# Side-chain swaps in a minibinder against a response regulator

The target was a response regulator transcription factor from *Uliginosibacterium*, possibly a single domain of it.

Target sequence: MGKRILIVDDDSKIASSIEFLLRREGHDVEVVTSASDAIECVEEFWPALAFVATHLPDRDGYELCAALRAIPTEAPPHLVLVSPAVDDAVKARGSAAGADDFVQYPLVTLELLARVRPILEK

Starting 66-residue minibinder: SEEEEEFKQAVAAYINISEYIEIMEKKLKTMGGKEKKKAKKIIKKEKKFRKELKKEIEEYIEKNFN

Computed backbone of the complex, before any changes:
Amino acid sequence: MGKRILIVDDDSKIASSIEFLLRREGHDVEVVTSASDAIECVEEFWPALAFVATHLPDRDGYELCAALRAIPTEAPPHLVLVSPAVDDAVKARGSAAGADDFVQYPLVTLELLARVRPILEK
Amino acid sequence: SEEEEEFKQAVAAYINISEYIEIMEKKLKTMGGKEKKKAKKIIKKEKKFRKELKKEIEEYIEKNFN
Repeated sequence: MGKRILIVDDDSKIASSIEFLLRREGHDVEVVTSASDAIECVEEFWPALAFVATHLPDRDGYELCAALRAIPTEAPPHLVLVSPAVDDAVKARGSAAGADDFVQYPLVTLELLARVRPILEK
Repeated sequence: SEEEEEFKQAVAAYINISEYIEIMEKKLKTMGGKEKKKAKKIIKKEKKFRKELKKEIEEYIEKNFN
């Protein structure tokens, strides 16, 4: 059995791509499409890793990262922002909001897996 | 169904890989040296994975086609 992974993205193409890759690696994956659903899910699911889209229908992904960081926990999730472009502005804003890493789509699938494996194996 | 959802997810991954390859093959035309060699290796690995996905998708269609 693998780890718990949360995907927060209302773009089903992006979410399904990440979900496929991580389920294929044996992880337990939950997908939600809004920031409010993500907060609700985190409190019951307790993911080790969360992918958060920068654009969500009810809240931007940066605000969601900050909200997730505000939840008291001894085991906070590793937060990865997913964006169509990962430039210095996205990195600065994401880091300030508490994101640990950044992924640009379209994904480089084998590199994505190599990046997240050490996080999930600790 | 769970099998149908797995199929949709595999198709989404296939489309993602195809978009990446298209973008990167265009970028190769302006690259040189070690950067180009690294990019070619990544593209080759992604193409191999996409070929595996294509087989899985085709097998699903053959098994479940009505």

The site combined a helical face of the target (K13, S16, S17, E19, F20, L21, R23, R24) with a loop (P106, L107, V108) and the helical residues following it (T109, L110, E111). All structures and binding outcomes here were predicted computationally, and none was measured in an assay.

On the binder's first helix, Q9, A10 and A13 lay against target F20, while N16, E19, Y20 and I23 met the target loop. On its second helix, E46 hydrogen-bonded to target T109 and L110, and E56 formed a salt bridge with target R24.

Each mutant was compared with the parent, the best design up to that point. Swaps always refer to binder residues.

## Q9D and A13G

This pair gave a large predicted loss, and the model could not place the binder reliably. Q9 had hydrogen-bonded to target E19, which aspartate would probably repel. Glycine removed the methyl group facing target F20 and may also have loosened the helix.

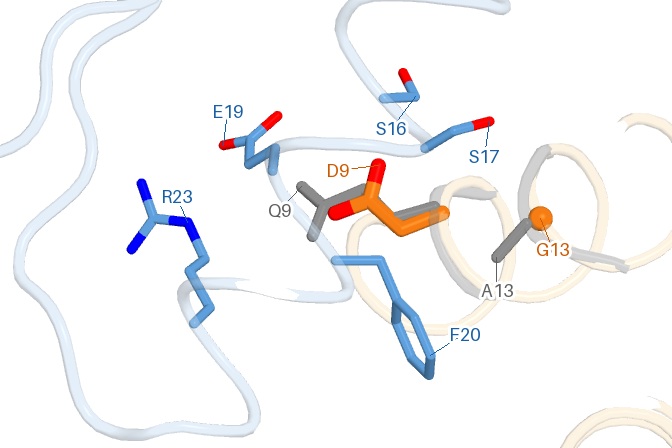
Q9D and A13G, overlaid on the parent's pose, near target S16, E19 and F20, with old side chains gray, new ones orange and target residues blue. Here and below, any dashes link polar atoms that lie close in one sampled model; the text goes by what most predictions agree on, which may be fewer bonds.

## Q9S and Y20V

The mutant was less likely to bind, by the model. Serine still reached target F20 but gave up S16 and the hydrogen bond to E19. Valine stayed on the target loop, adding L107, while binder I17 lost target T109.

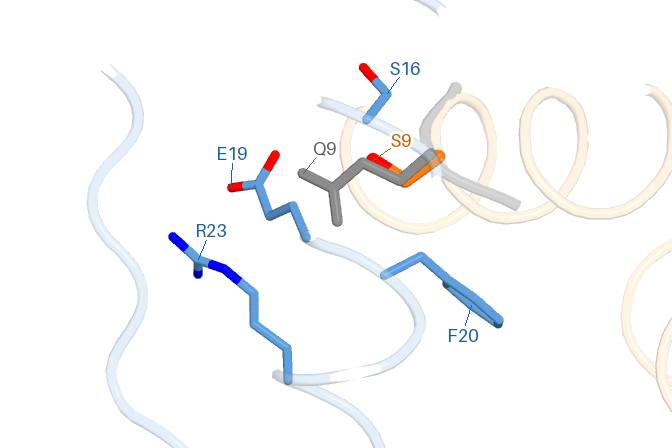
Q9S beside target S16, E19, F20 and R23.

## A12G and L53F

These swaps were predicted to be severely damaging. A12 had rested on target S16 and made a backbone hydrogen bond to S17, whereas glycine only grazed the surface. F53 added target L21 to its F20 contact, but binder Q9, I17 and E19 each lost a contact, suggesting that the first helix had shifted.

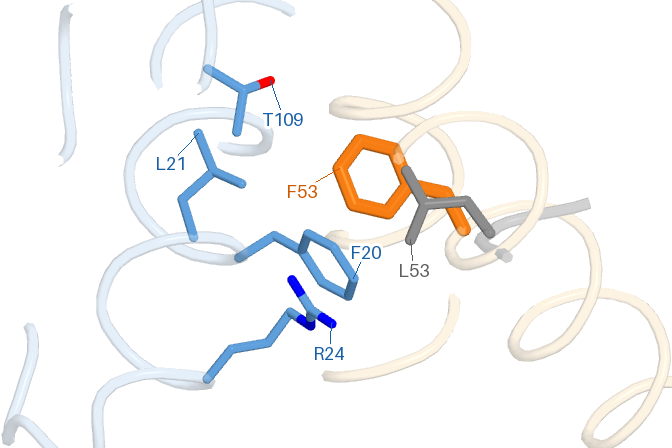
L53F near target F20, L21, R24 and T109.

## Q9L and A13L

The two leucines brought a predicted gain. L9 kept contact with target S16, E19 and F20, without the hydrogen bond. A13 had reached only target F20, but L13 also met S17, L21 and T109, probably filling a largely nonpolar hollow. Elsewhere, binder K45 gained target L110 and binder F49 lost R24. This mutant became the parent, carrying both swaps forward.

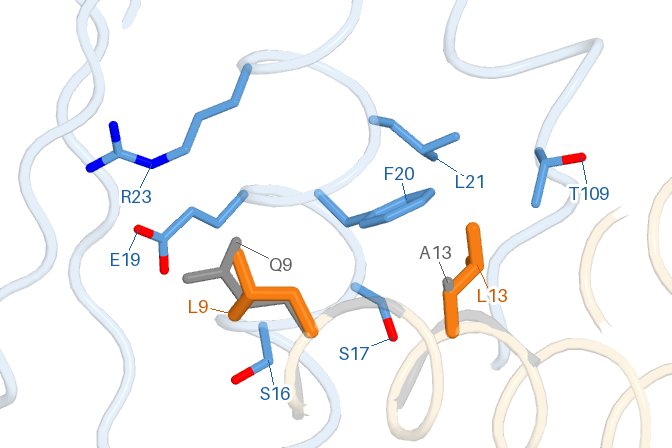
Q9L and A13L among target S16, S17, E19, F20, L21 and T109.

## I42V and L53M

A predicted loss followed. Valine, like isoleucine, only skimmed target V108 and E111, and methionine kept leucine's contact with F20. Binder K45 lost target L110, but the contacts otherwise explained little.

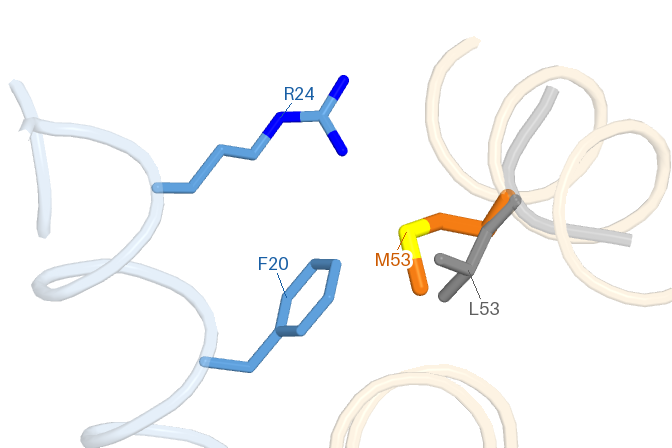
L53M beside target F20 and R24.

## E19Q and L53M

The model rated this mutant less likely to bind. Binder Q19 still met target P106 and M53 still met F20, so the contacts gave no reason. Flexible methionine appeared in both this loss and the previous one, though never alone.

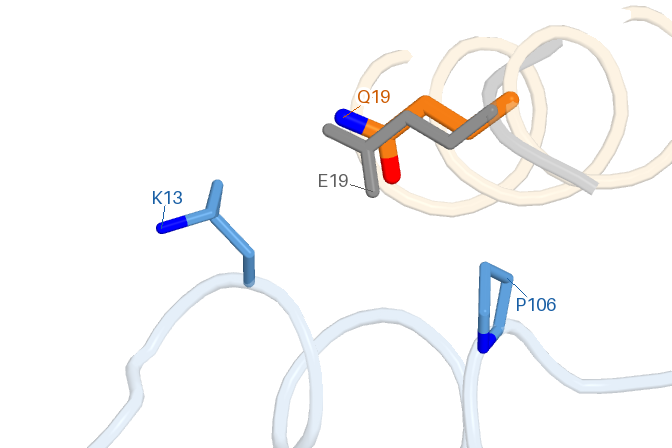
E19Q near target K13 and P106.

## E6Q and L13I

The predicted loss was large, leaving no trustworthy docking. In the parent, both positions touched target F20. Isoleucine is as nonpolar as leucine but branches nearer the backbone, so it may have fitted the hollow poorly. The charge removed by E6Q could also have mattered.

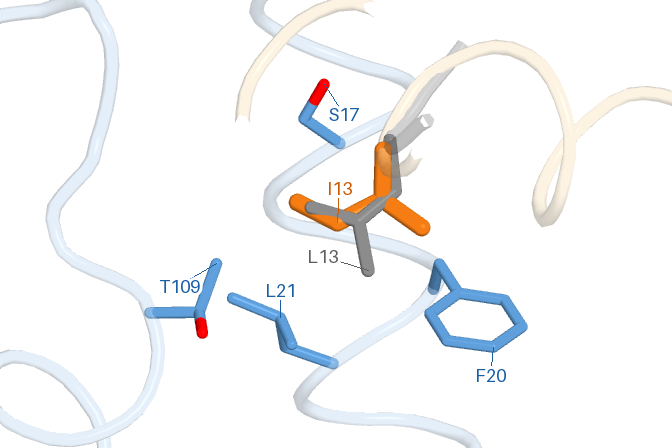
L13I among target S17, F20, L21 and T109.

## A10S and L13A

This combination was predicted to be damaging. Serine preserved position 10's contact with target F20. Alanine at 13 also kept F20 but fell short of S17, L21 and T109, supporting the inference that leucine's reach was useful.

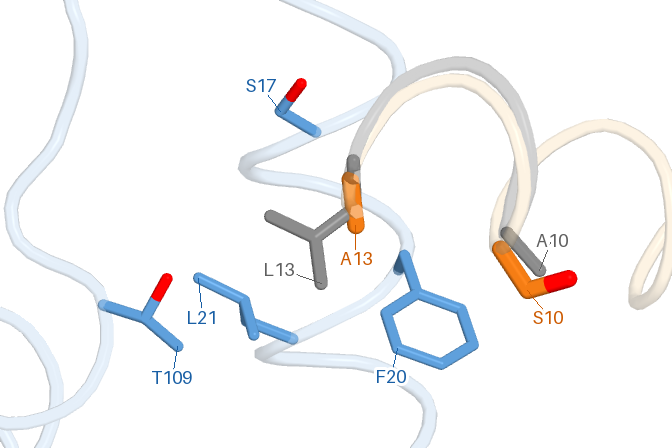
A10S and L13A near target S17, F20, L21 and T109.

## A12V and N16Q

Predicted binding fell sharply, and the binder's position became uncertain. Valine may have crowded the close approach to target S16 and S17. Binder N16 had hydrogen-bonded to the backbone of target L107, and the longer glutamine may have overshot it.

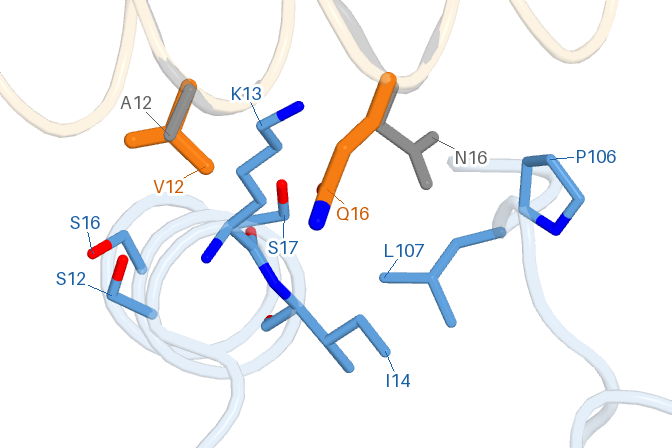
A12V and N16Q, overlaid on the parent's pose, near target S16, S17, P106 and L107.

## L13N and I15Y

The mutant was much less likely to bind, by the model, which found no dependable arrangement. Asparagine would put a polar amide against target F20 and L21, a plausible penalty. Tyrosine added bulk where I15 had only brushed target K13.

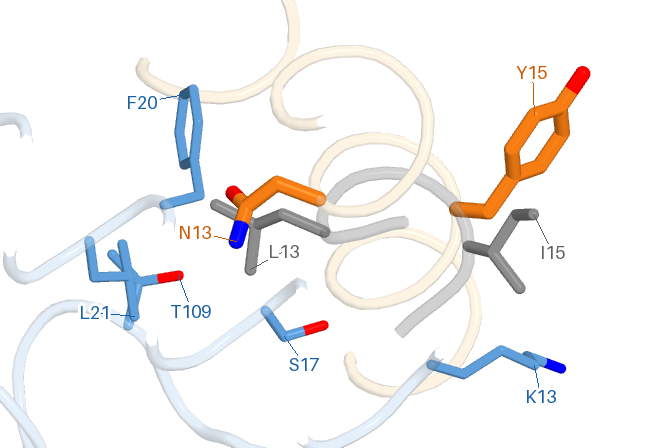
L13N and I15Y near target K13, S17, F20, L21 and T109.

## L13R and I42T

Here too the predicted loss was large and the placement unreliable. Arginine would bring a long, charged side chain into leucine's nonpolar surroundings. That seemed the likelier cause, since I42 had hardly engaged target V108 and E111.

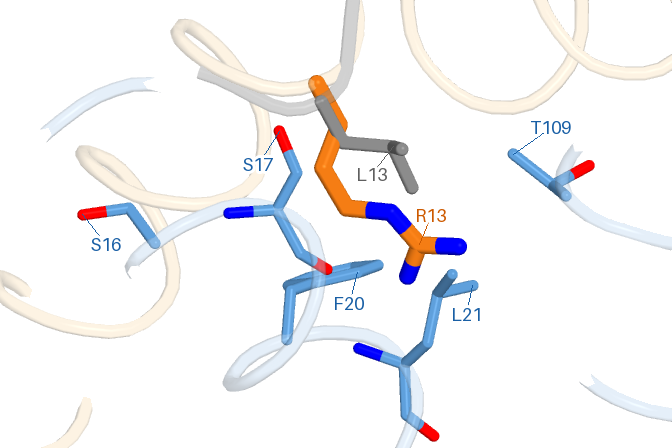
L13R, overlaid on the parent's pose, among target S16, S17, F20, L21 and T109.

## E46S and E56D

Shortening these second-helix residues was predicted to be highly damaging, and no convincing complex emerged. Serine was probably too short to replace E46's hydrogen bonds to target T109 and the backbone of T109 and L110. Aspartate kept E56's charge but may not have reached target R24.

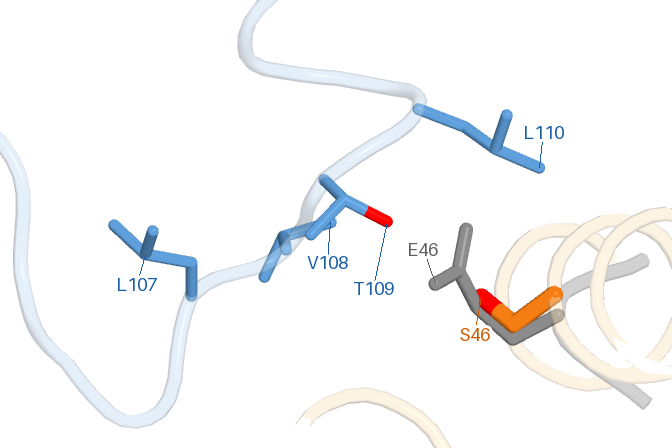
E46S beside target L107, V108, T109 and L110.

## I15Y and N16H

The result was a large predicted loss, with the binding geometry unresolved. Histidine's ring may have been unable to reproduce asparagine's hydrogen bond to the target L107 backbone. The effect of tyrosine near target K13 could not be separated out.

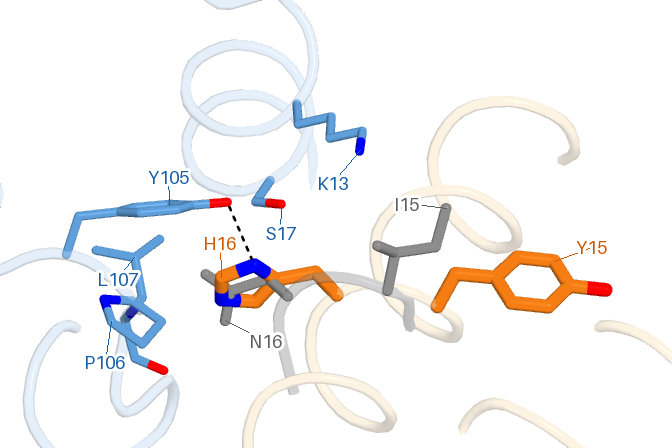
I15Y and N16H near target K13, S17, P106 and L107.

## A12I and N16Q

Binding became far less likely, by the model, and again it settled on no firm placement. As with valine, a branched side chain probably lacked room against target S16 and S17. Both mutants carried N16Q, however, so disruption at target L107 could equally explain them.

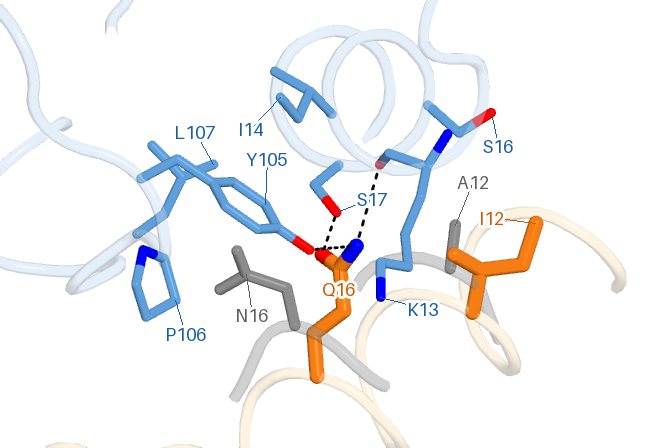
A12I and N16Q near target S16, S17, P106 and L107.

## Y20V and I23V

The two valines produced a large predicted loss. V20 touched target P106, L107 and V108, where the parent's tyrosine met V108, but V23 nearly lost P106. Binder A12 left target S16, and L13 and I17 left T109. Smaller side chains at the loop may have let the helix tilt.

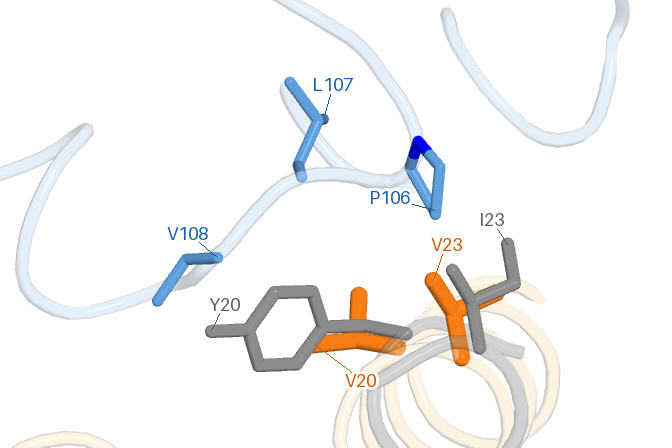
Y20V and I23V against target P106, L107 and V108.

## L13K and E56D

This mutant was predicted to be badly impaired and could not be docked with confidence. Lysine, like arginine, would place charge beside target F20 and L21, while the shorter aspartate may have weakened the salt bridge to R24.

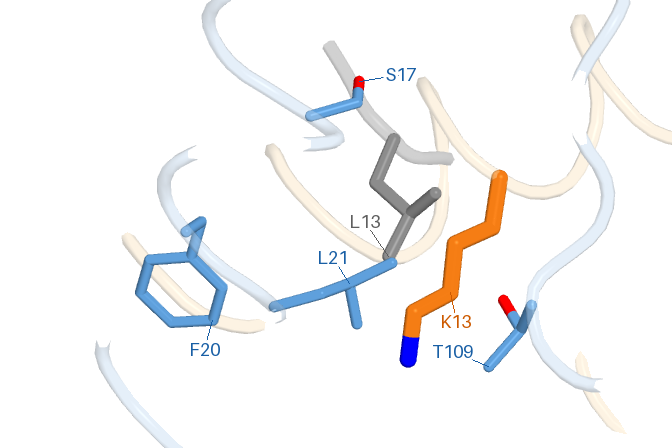
L13K among target S17, F20, L21 and T109.

## L9D and I17T

The swaps led to a predicted loss. D9 hydrogen-bonded to target S16 and still touched F20, but sat near the like charge of target E19. Threonine kept only a faint trace of I17's contact with target T109. Repulsion and poorer packing may both have contributed.

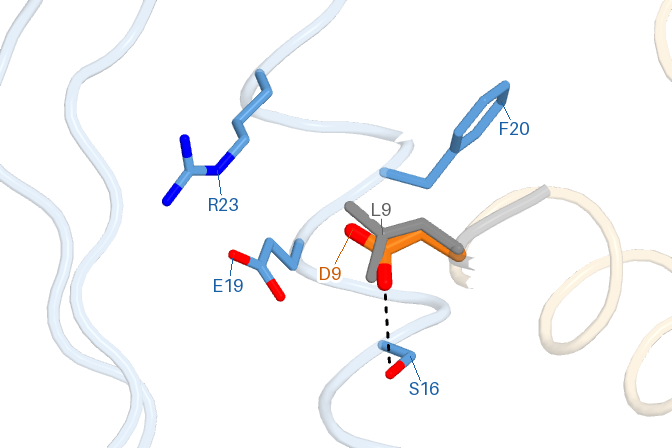
L9D beside target S16, E19, F20 and R23.

## A12E and I17S

The model predicted a large loss and offered no reliable pose. Glutamate would force bulk and charge into alanine's tight spot by target S16 and S17. Serine probably could not cover target T109 as isoleucine had.

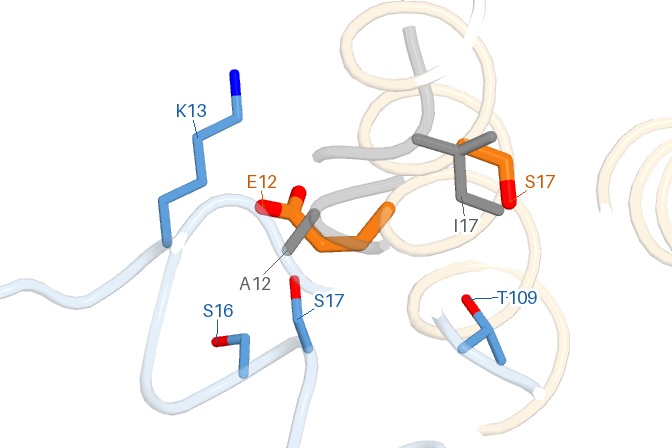
A12E and I17S near target K13, S16, S17 and T109.

## I15D and I42T

This pair was predicted to be advantageous and became the parent. The contacts did not explain the gain: position 15 still just brushed target K13, and position 42 target V108 and E111. Polar side chains may suit these rim positions, and aspartate could attract K13 from a distance, but neither swap was tested alone.

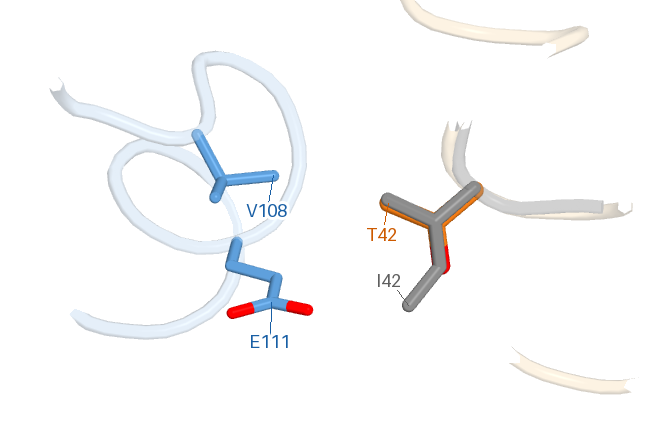
I42T near target V108 and E111.

## The best design

The best design carried Q9L, A13L, I15D and I42T. It was much more likely to bind than the start, by the model, and its interface was predicted with confidence.

Final sequence: SEEEEEFKLAVALYDNISEYIEIMEKKLKTMGGKEKKKAKKTIKKEKKFRKELKKEIEEYIEKNFN

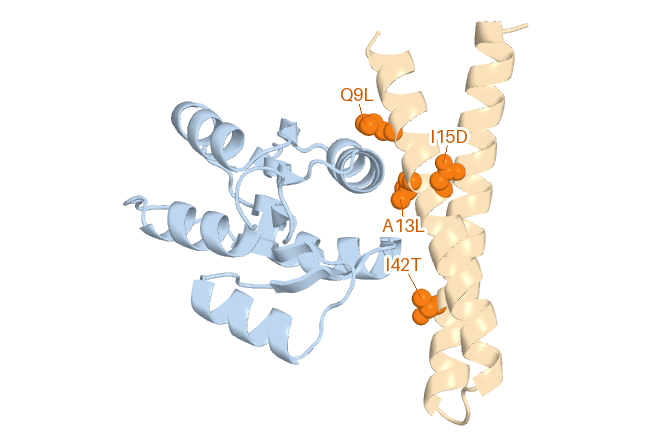
The final complex, with the target pale blue, the binder pale orange and side chains that differ from the start as orange spheres.

## What this target wants from a binder

Because swaps came in pairs, preferences at single positions remain inferences. The predictions favored nonpolar cover around target F20 and L21, supplied by binder L9, A10, L13, F49 and L53. Leucine at 13 had the strongest support, since mutants with smaller, beta-branched, polar or charged residues there all fared worse.

They also favored a small alanine at binder position 12, isoleucine at 17 against target T109, and the bulk of Y20 and I23 along the target loop. The favored polar anchors were binder N16 at the target L107 backbone, E46 at target T109 and L110, and E56 at target R24. At the rim, D15 and T42 were favored together.

The predictions argued against glycine at binder positions 12 and 13, larger residues at 12, negative charge at 9 beside target E19, and changes to the length or shape of the polar anchors.